# Side-chain swaps in a minibinder against a Simiduia sigma factor

The target is a sigma-70 family RNA polymerase sigma factor from Simiduia.

Target sequence: MKSNQDHAEQLWQQYASGIVRTLASYELDSQLREDLAQEIFCAIAQSVERILAAENPRAYVFRIAHNVAVDHVARQVRDKAETHEPGQLAQLQEQSSDAGSDCPAEQVHKNQQQAALARAVQQLAAPYRQVILLLLEDLSANEIADVLQVSAGAVRVRINRAKTELRSVLQDGRQ

Starting binder sequence: MMTRREKLKEALKIIKELGLIGEEAVRKFKLLYLIMNDDPDAYEKFPKELEKEFRKELEEYEKELRQ

The predicted pose of the binder on its target:
């Protein structure tokens, strides 16, 4: 018979990749995203019975992830205010990118196209990036509204704004 | 305006040029199609039939790569 810990691990196996994909909308540092993912797993483990009983377990799991991530962001803002160093961002975080610099010349062209797409998503303000990432996880506008605790109308506005910004960025050349 | 079929073909072309396969290709397809879809009032959920069509084309592409 499975324990609650076994169920929590099964839920994590089922939802973790989708959850992790959305974490970039809350935290840009890869190490902090790993810590955040571990906090989310713990919160899921504490809620196994509620998740399994929910009418929509997938939306419930993403709501847990959102709530934990919001608390994480709030702690980051508070900690920076207490240090009184507002300009001290993680300026070294760009060094954590892949070492794929040894790509061939033809691969450099493909990397530029991939970078343009990735840049377009990263250039979205966080609320717009959130709705796009959740929509890509097969959540409906109403489910996204529940996850983010905003109206469905607000979600639809954010989706349309994000589409316009992404379209604009991808149509404009790199001049 | 591009038709649905034209959008599918253009997104698939871009995915192939980027060398994407598997679930990453599916996610990038959804993003590309979302960008090309200019209906301001229509999104309750990404269309399942469209994803199914794309996955079929992706399987053919992945089969070609193995040859």
């Amino acid at each position: 018979m499975k324990s609650n810990q076994d169920h929590a691990e099964q839920l994590w196996q089922q939802y973790a990749s989708g959850i992790v994909r959305t974490l970039a909308s809350y935290e840009l540092d890869s190490q902090l995203r790993e810590d955040l993912a571990q906090e989310i797993f713990c919160a899921i483990a504490q809620s196994v019975e509620r998740i399994l009983a929910a009418e929509n377990p997938r939306a419930y799991v993403f709501r847990i992830a959102h709530n934990v991530a919001v608390d994480h962001v709030a702690r980051q803002v508070r900690d920076k205010a207490e240090t009184h160093e507002p300009g001290q961002l993680a300026q070294l975080q760009e060094q954590s990118s892949d070492a794929g610099s040894d790509c061939p010349a033809e691969q450099v062209h493909k990397n530029q196209q991939q970078a343009a797409l990735a840049r377009a998503v990263q250039q979205l303000a966080a609320p717009y990036r959130q709705v796009i990432l959740l929509l890509l996880e097969d959540l409906s506008a109403n489910e996204i509204a529940d996850v983010l605790q905003v109206s469905a109308g607000a979600v639809r506005v954010r989706i349309n704004r994000a589409k316009t910004e992404l379209r604009s960025v991808l149509q404009d050349g790199r001049q | 305006m591009m038709t649905r079929r034209e959008k599918l073909k253009e997104a698939l072309k871009i995915i192939k040029e980027l060398g994407l396969i598997g679930e990453e290709a599916v996610r990038k397809f959804k993003l590309l199609y979302l960008i090309m879809n200019d209906d301001p009032d229509a999104y309750e959920k990404f269309p399942k039939e469209l994803e199914k069509e794309f996955r079929k084309e992706l399987e053919e592409y992945e089969k070609e790569l193995r040859q």

All structures and outcomes here are computed predictions, and no affinity has been measured.

## Binder helices and the central loop

The first design carries R27E in binder helix 2. The starting binder, which serves as the parent, cannot be placed reliably on the target, so R27 has no assignable contacts. The prediction for R27E is a probable loss in affinity. Placement stays uncertain, leaving the loss unexplained.

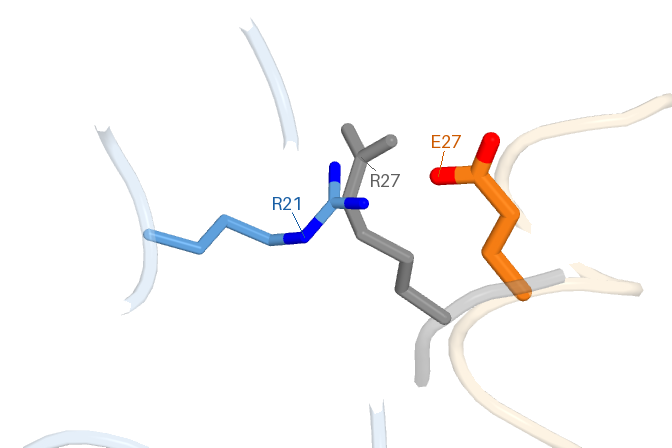
R27E near target R21, with the old side chain gray, the new one orange and target residues blue. These views use one predicted model apiece and draw its polar contacts as dashes; the text counts only contacts that most of the models share.

D38G removes an acidic side chain, also without known contacts, from the loop after helix 2. This variant is predicted to bind the target worse. No dependable complex emerges to show why.

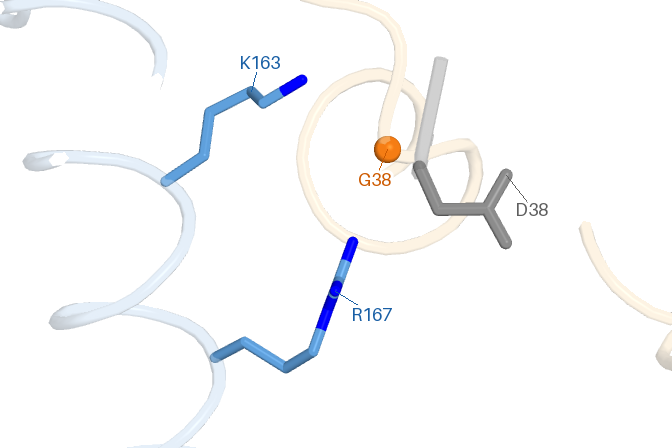
D38G with target K163 and R167.

L32I in helix 2 and Y43Q in helix 3 come together, again at positions with undefined partners. The pair leaves predicted binding about the same. Placement is still unresolved, and the starting binder remains the parent.

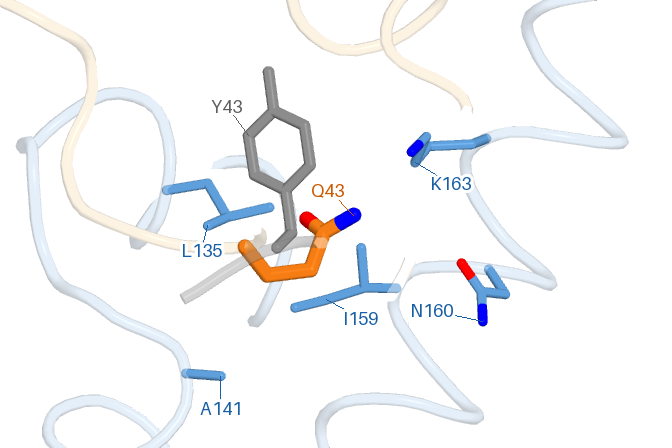
Y43Q with target L135, A141, I159, N160 and K163.

L18Q replaces a helix 1 leucine, likewise without assignable contacts, with a polar residue. The computed result is a probable gain in affinity, and this design becomes the parent. The binder now has a credible position on the target, but Q18 only grazes target Q114, too little to explain the gain.

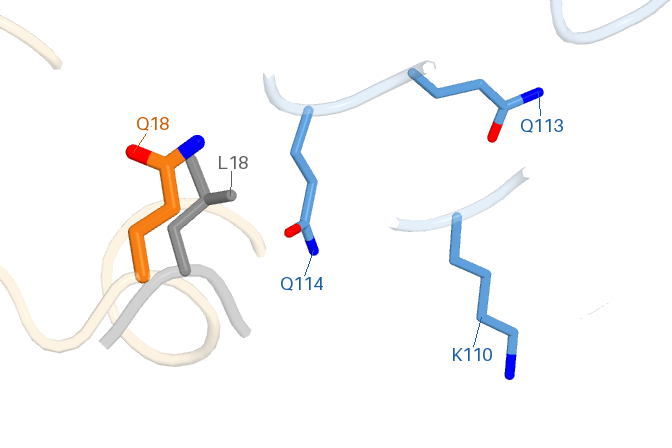
L18Q with target K110, Q113 and Q114.

D38W replaces the loop aspartate, which in this parent forms a salt bridge with target R167. The variant is expected to bind worse, and the parent stays. The complex becomes uncertain again. Glycine and tryptophan differ greatly in size but both lack the charge, suggesting that the carboxylate helps at this stage.

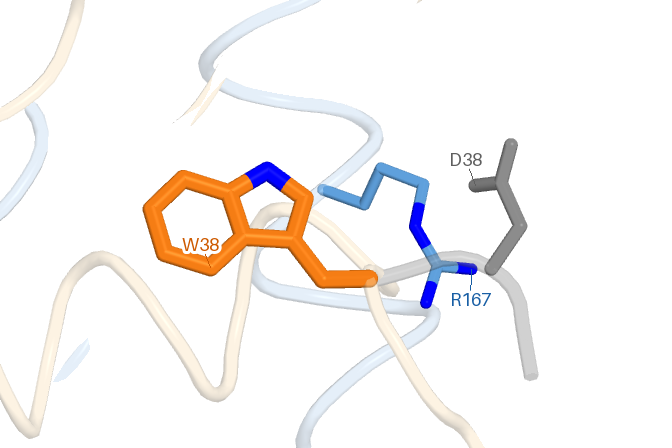
D38W overlaid on the parent's pose, with target R167.

## The target surface around L117 and the binder's far end

K28E reverses a charge in helix 2, where K28 makes only glancing contact with target L117. The swap makes predicted binding much stronger and is carried forward. E28 lies against target A115 and L117 and hydrogen-bonds to the backbone of A116, L117 and A118. These residues begin a target helix, where free amide groups and a partial positive charge suit a carboxylate, so E28 probably caps that helix. Binder L20 also gains contact with target A115, and binder R27 and K30 with target L136, while binder D39 loses a backbone hydrogen bond to target K163.

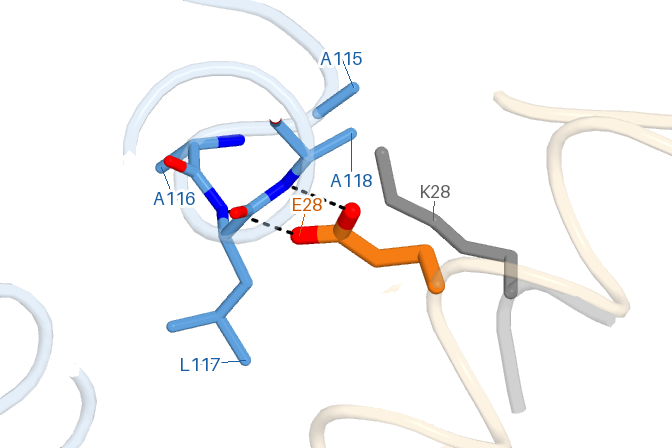
K28E with target A115, A116, L117 and A118.

R66A shortens a helix 4 residue that has no lasting contact with the target. The prediction is probably no real difference in affinity, so the swap is not kept. A66 is also outside the interface, and the loss of a hydrogen bond between binder Y43 and target N160 has little apparent cost.

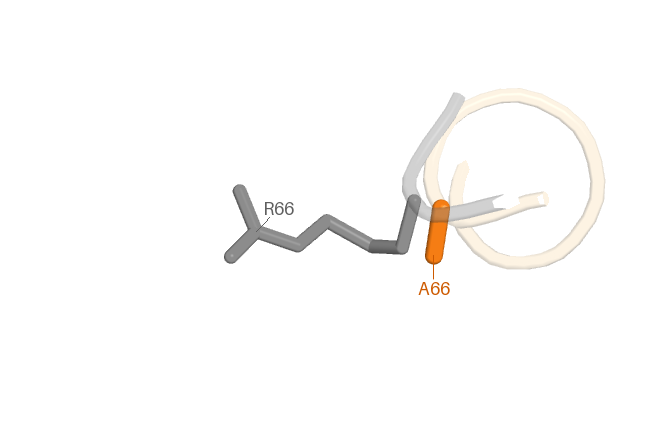
R66A, with no target residue close enough to draw.

## The target surface around L135 and L136

N37V in the loop is paired with P40I in helix 3. N37 makes backbone hydrogen bonds with target K163 and R167, while P40 just brushes target N160. The double variant is predicted to bind better and becomes the parent. V37 keeps the bond to K163, and I40 packs against target L135, R156 and I159. Binder Y43 trades its N160 hydrogen bond for contact with L135, and binder E44 meets target S140 and hydrogen-bonds to the A141 backbone. Added nonpolar burial is a plausible cause, although neither swap is tested alone.

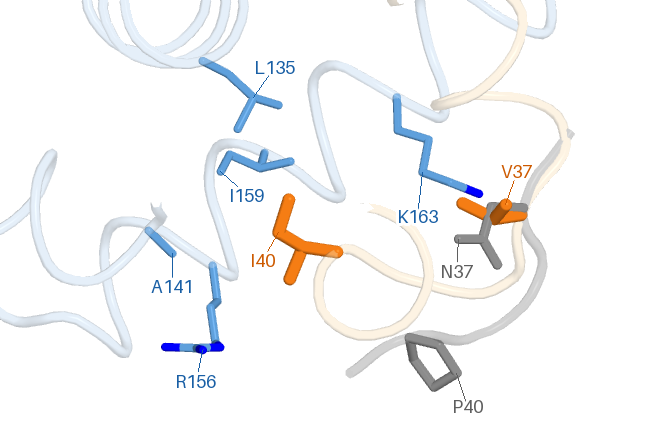
P40I and N37V with target L135, A141, R156, I159 and K163, the old binder overlaid on the new pose.

R27W replaces an arginine that rests against target R21 and L136, tolerating the like charge of R21, and forms a salt bridge with target E137. The swap makes modelled binding weaker and is dropped. W27 contacts target R21, A118, L133 and L136 but cannot pair with E137. Since R27E also fared worse, positive charge here seems more valuable than extra nonpolar surface.

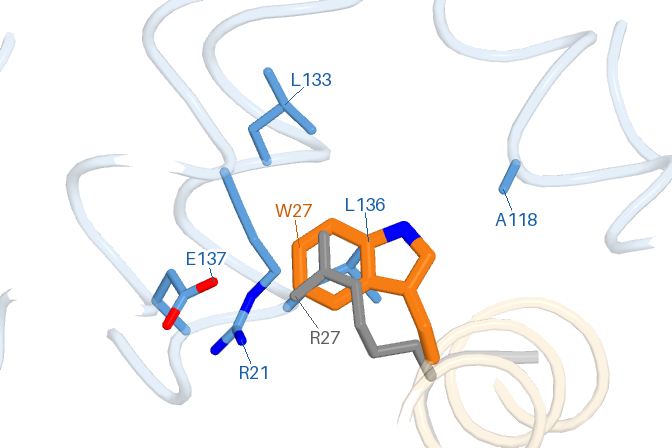
R27W with target R21, A118, L133, L136 and E137.

## Helix 2 contacts and the binder's periphery

I35L alters a helix 2 residue that packs against target L117, L166, R167 and L170 and makes a backbone hydrogen bond with R167. The computed affinity probably shows no real change, and the parent stays. L35 keeps the hydrogen bond and exchanges L170 for K163, so either isomer appears to fill this site. Binder L34 and D38 gain backbone hydrogen bonds with K163, without evident benefit.

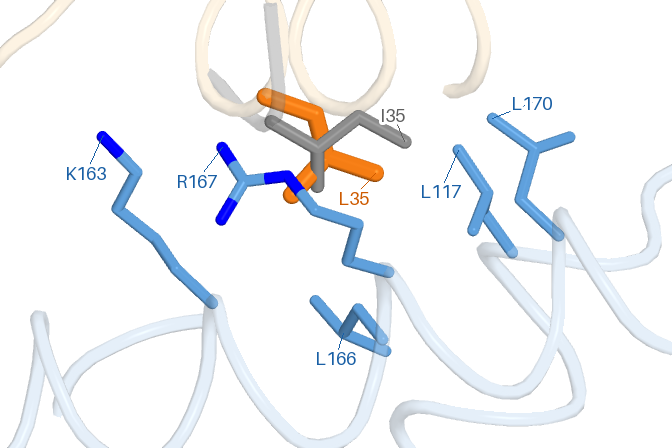
I35L with target L117, K163, L166, R167 and L170.

E53L replaces a helix 4 glutamate that has no persistent target partner. The variant is predicted to bind about as well as the parent and is not adopted. L53 finds no partner either, which likely explains the neutral result.

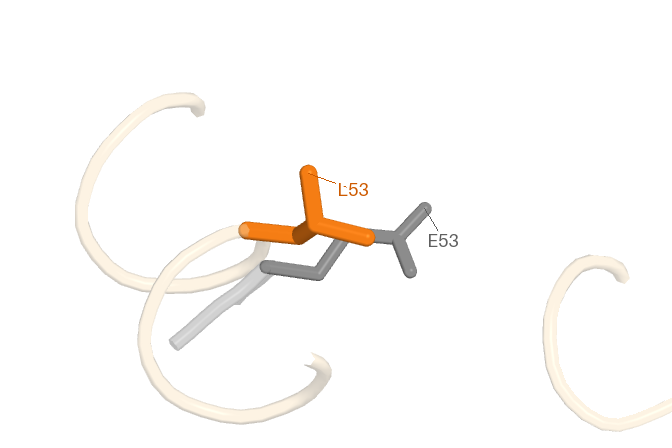
E53L, with no target residue in drawing range.

L32M changes a helix 2 leucine that sits against target L117 and L170. The swap makes predicted binding weaker and is discarded. M32 retains L117 but loses L170, suggesting that an unbranched, flexible chain spans the two leucines less well.

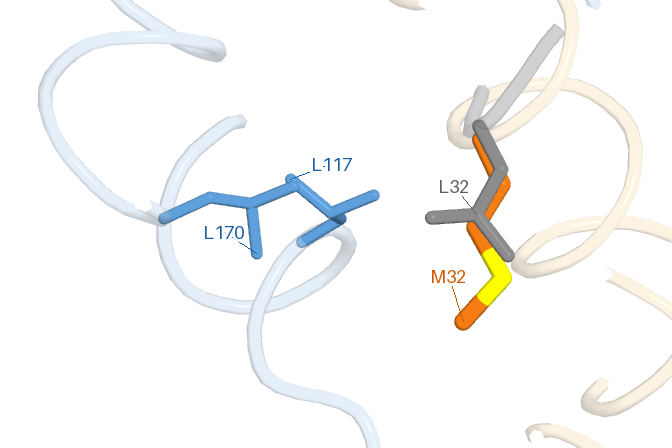
L32M with target L117 and L170.

D39S removes a loop charge that only skims target N160 and K163. The prediction is probably no real difference in affinity, and the parent is unchanged. S39 remains in light contact with K163, consistent with a marginal position. A new salt bridge between binder E17 and target R174 brings no clear gain.

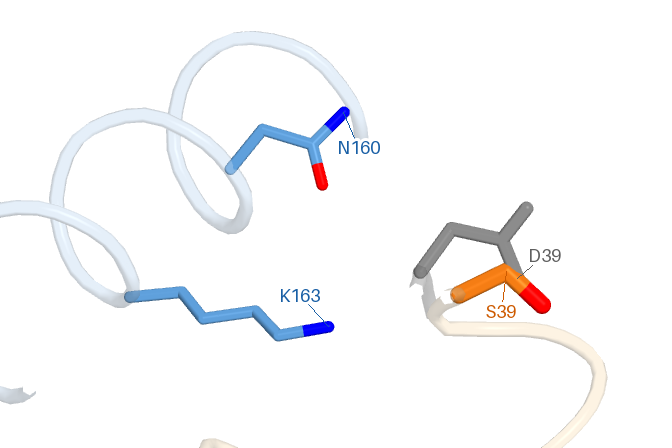
D39S with target N160 and K163.

The next design combines D39S, at that same lightly engaged position, with M1S at the binder's N-terminus, which has no stable target contact. This variant is expected to bind about the same and is not kept. S1 stays off the target and S39 again grazes K163, so neither appears to matter much.

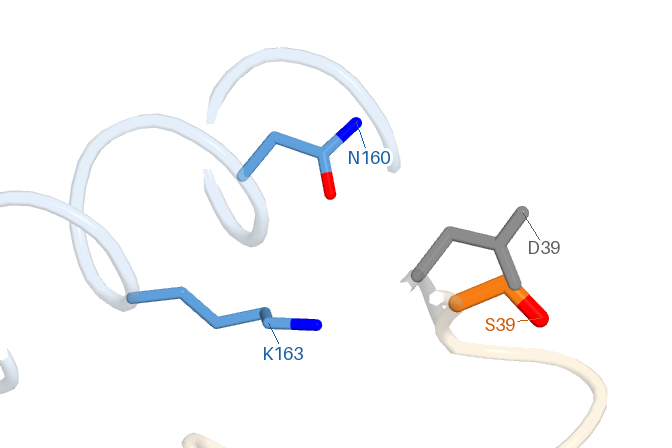
D39S with target N160 and K163.

L32H puts a polar ring in place of the leucine that contacts target L117 and L170. It makes computed binding weaker, so the parent stays. Like methionine, histidine keeps only L117, supporting a preference for a branched aliphatic chain. The earlier neutral result with L32I fits this idea, though it involved a second swap and an uncertain complex. Binder L34 gains a backbone hydrogen bond with target K163, but this recurs in both neutral and weaker designs and is a poor guide to outcome.

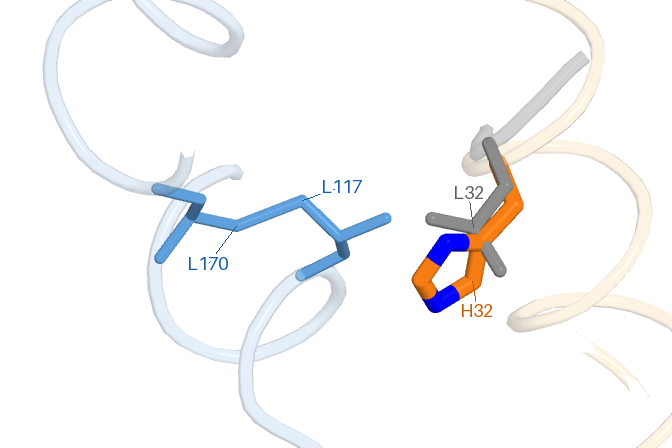
L32H with target L117 and L170.

L31I changes a helix 2 leucine nestled among target L117, A118, V121 and L136. The prediction is a large loss in affinity, and the swap is rejected. The binder can no longer be placed reliably, so the cause is not directly visible. Isoleucine branches closer to the backbone and may not fit a pocket that accommodates leucine.

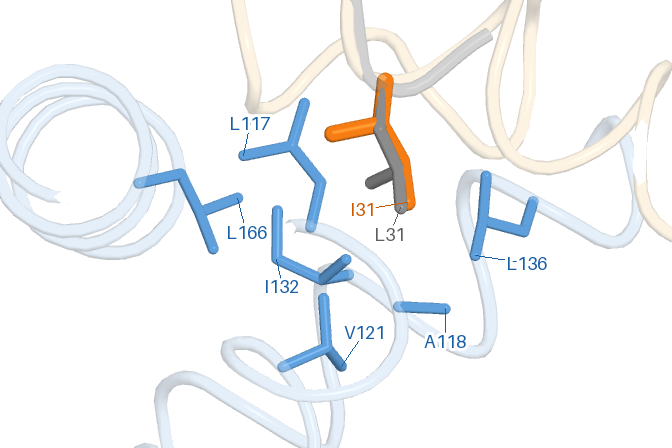
L31I overlaid on the parent's pose, with target L117, A118, V121, I132, L136 and L166.

I35L returns alongside E59K in helix 4. I35 contacts target L117, L166, R167 and L170, whereas E59 has no steady partner. The variant is predicted to bind about the same and is not adopted. L35 again trades L170 for K163, K59 stays clear of the target, and binder R27 loses its packing against target R21. The result matches I35L alone, implying little effect from E59K.

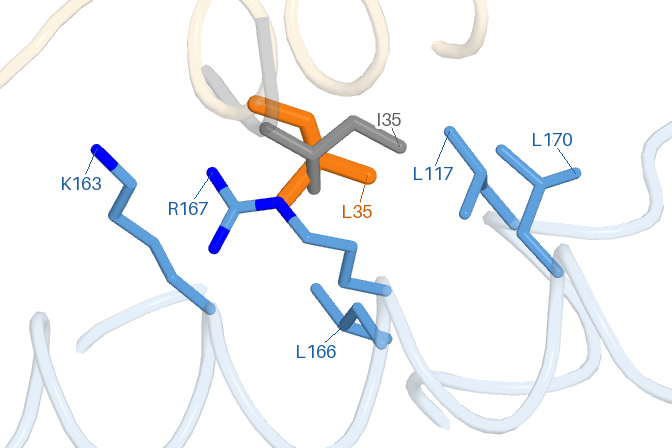
I35L with target L117, K163, L166, R167 and L170.

E28L replaces the glutamate that contacts target A115 and L117 and hydrogen-bonds to the backbone of A116 through A118. The swap makes predicted binding much weaker and is dropped. L28 merely brushes L117, and the binder shifts. Binder I40 loses target L135 and I159, and binder D41 loses its salt bridge with target R156. New contacts from binder L20 to target Q114 and binder D38 to target R167 do not compensate. Neither leucine nor lysine can accept backbone hydrogen bonds through its side chain, which supports the capping explanation.

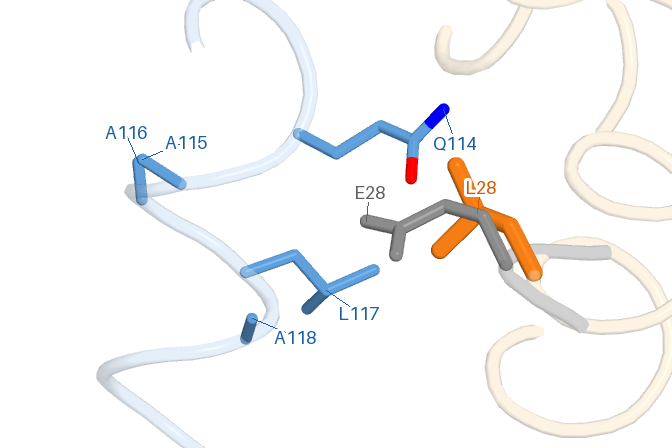
E28L with target Q114, A115, A116, L117 and A118.

## The complete interface

The best design carries L18Q, K28E, N37V and P40I. It has a confidently modelled interface and is predicted to bind far better than the starting binder.

Final binder sequence: MMTRREKLKEALKIIKEQGLIGEEAVREFKLLYLIMVDDIDAYEKFPKELEKEFRKELEEYEKELRQ

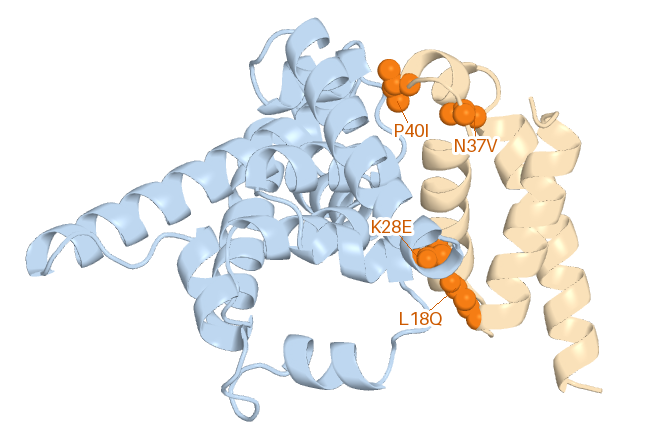
The final complex, with the target pale blue, the binder pale orange and side chains that differ from the start as orange spheres.

The predictions favor a binder whose helix 2 lays aliphatic side chains on the target surface formed by L117, V121, L136, L166 and L170, anchored by a glutamate at binder position 28 against the backbone of A116 through A118. Binder position 31 prefers leucine over isoleucine, position 32 prefers leucine over methionine or histidine, and position 35 accepts isoleucine or leucine.

Around this core, the predictions favor binder R27 opposite target E137, and the V37 and I40 pair, with I40 against target L135 and I159. Binder Q18 is also favored, for unclear reasons. Salt bridges from binder K30 to target D138 and binder D41 to target R156 are present but not directly tested. The swaps tried at binder positions 1, 39, 53, 59 and 66 matter little. The changes to avoid are removing the carboxylate at 28, reshaping L31, replacing L32 with methionine or histidine, losing the positive charge at 27 and, on evidence from the early parents only, replacing D38.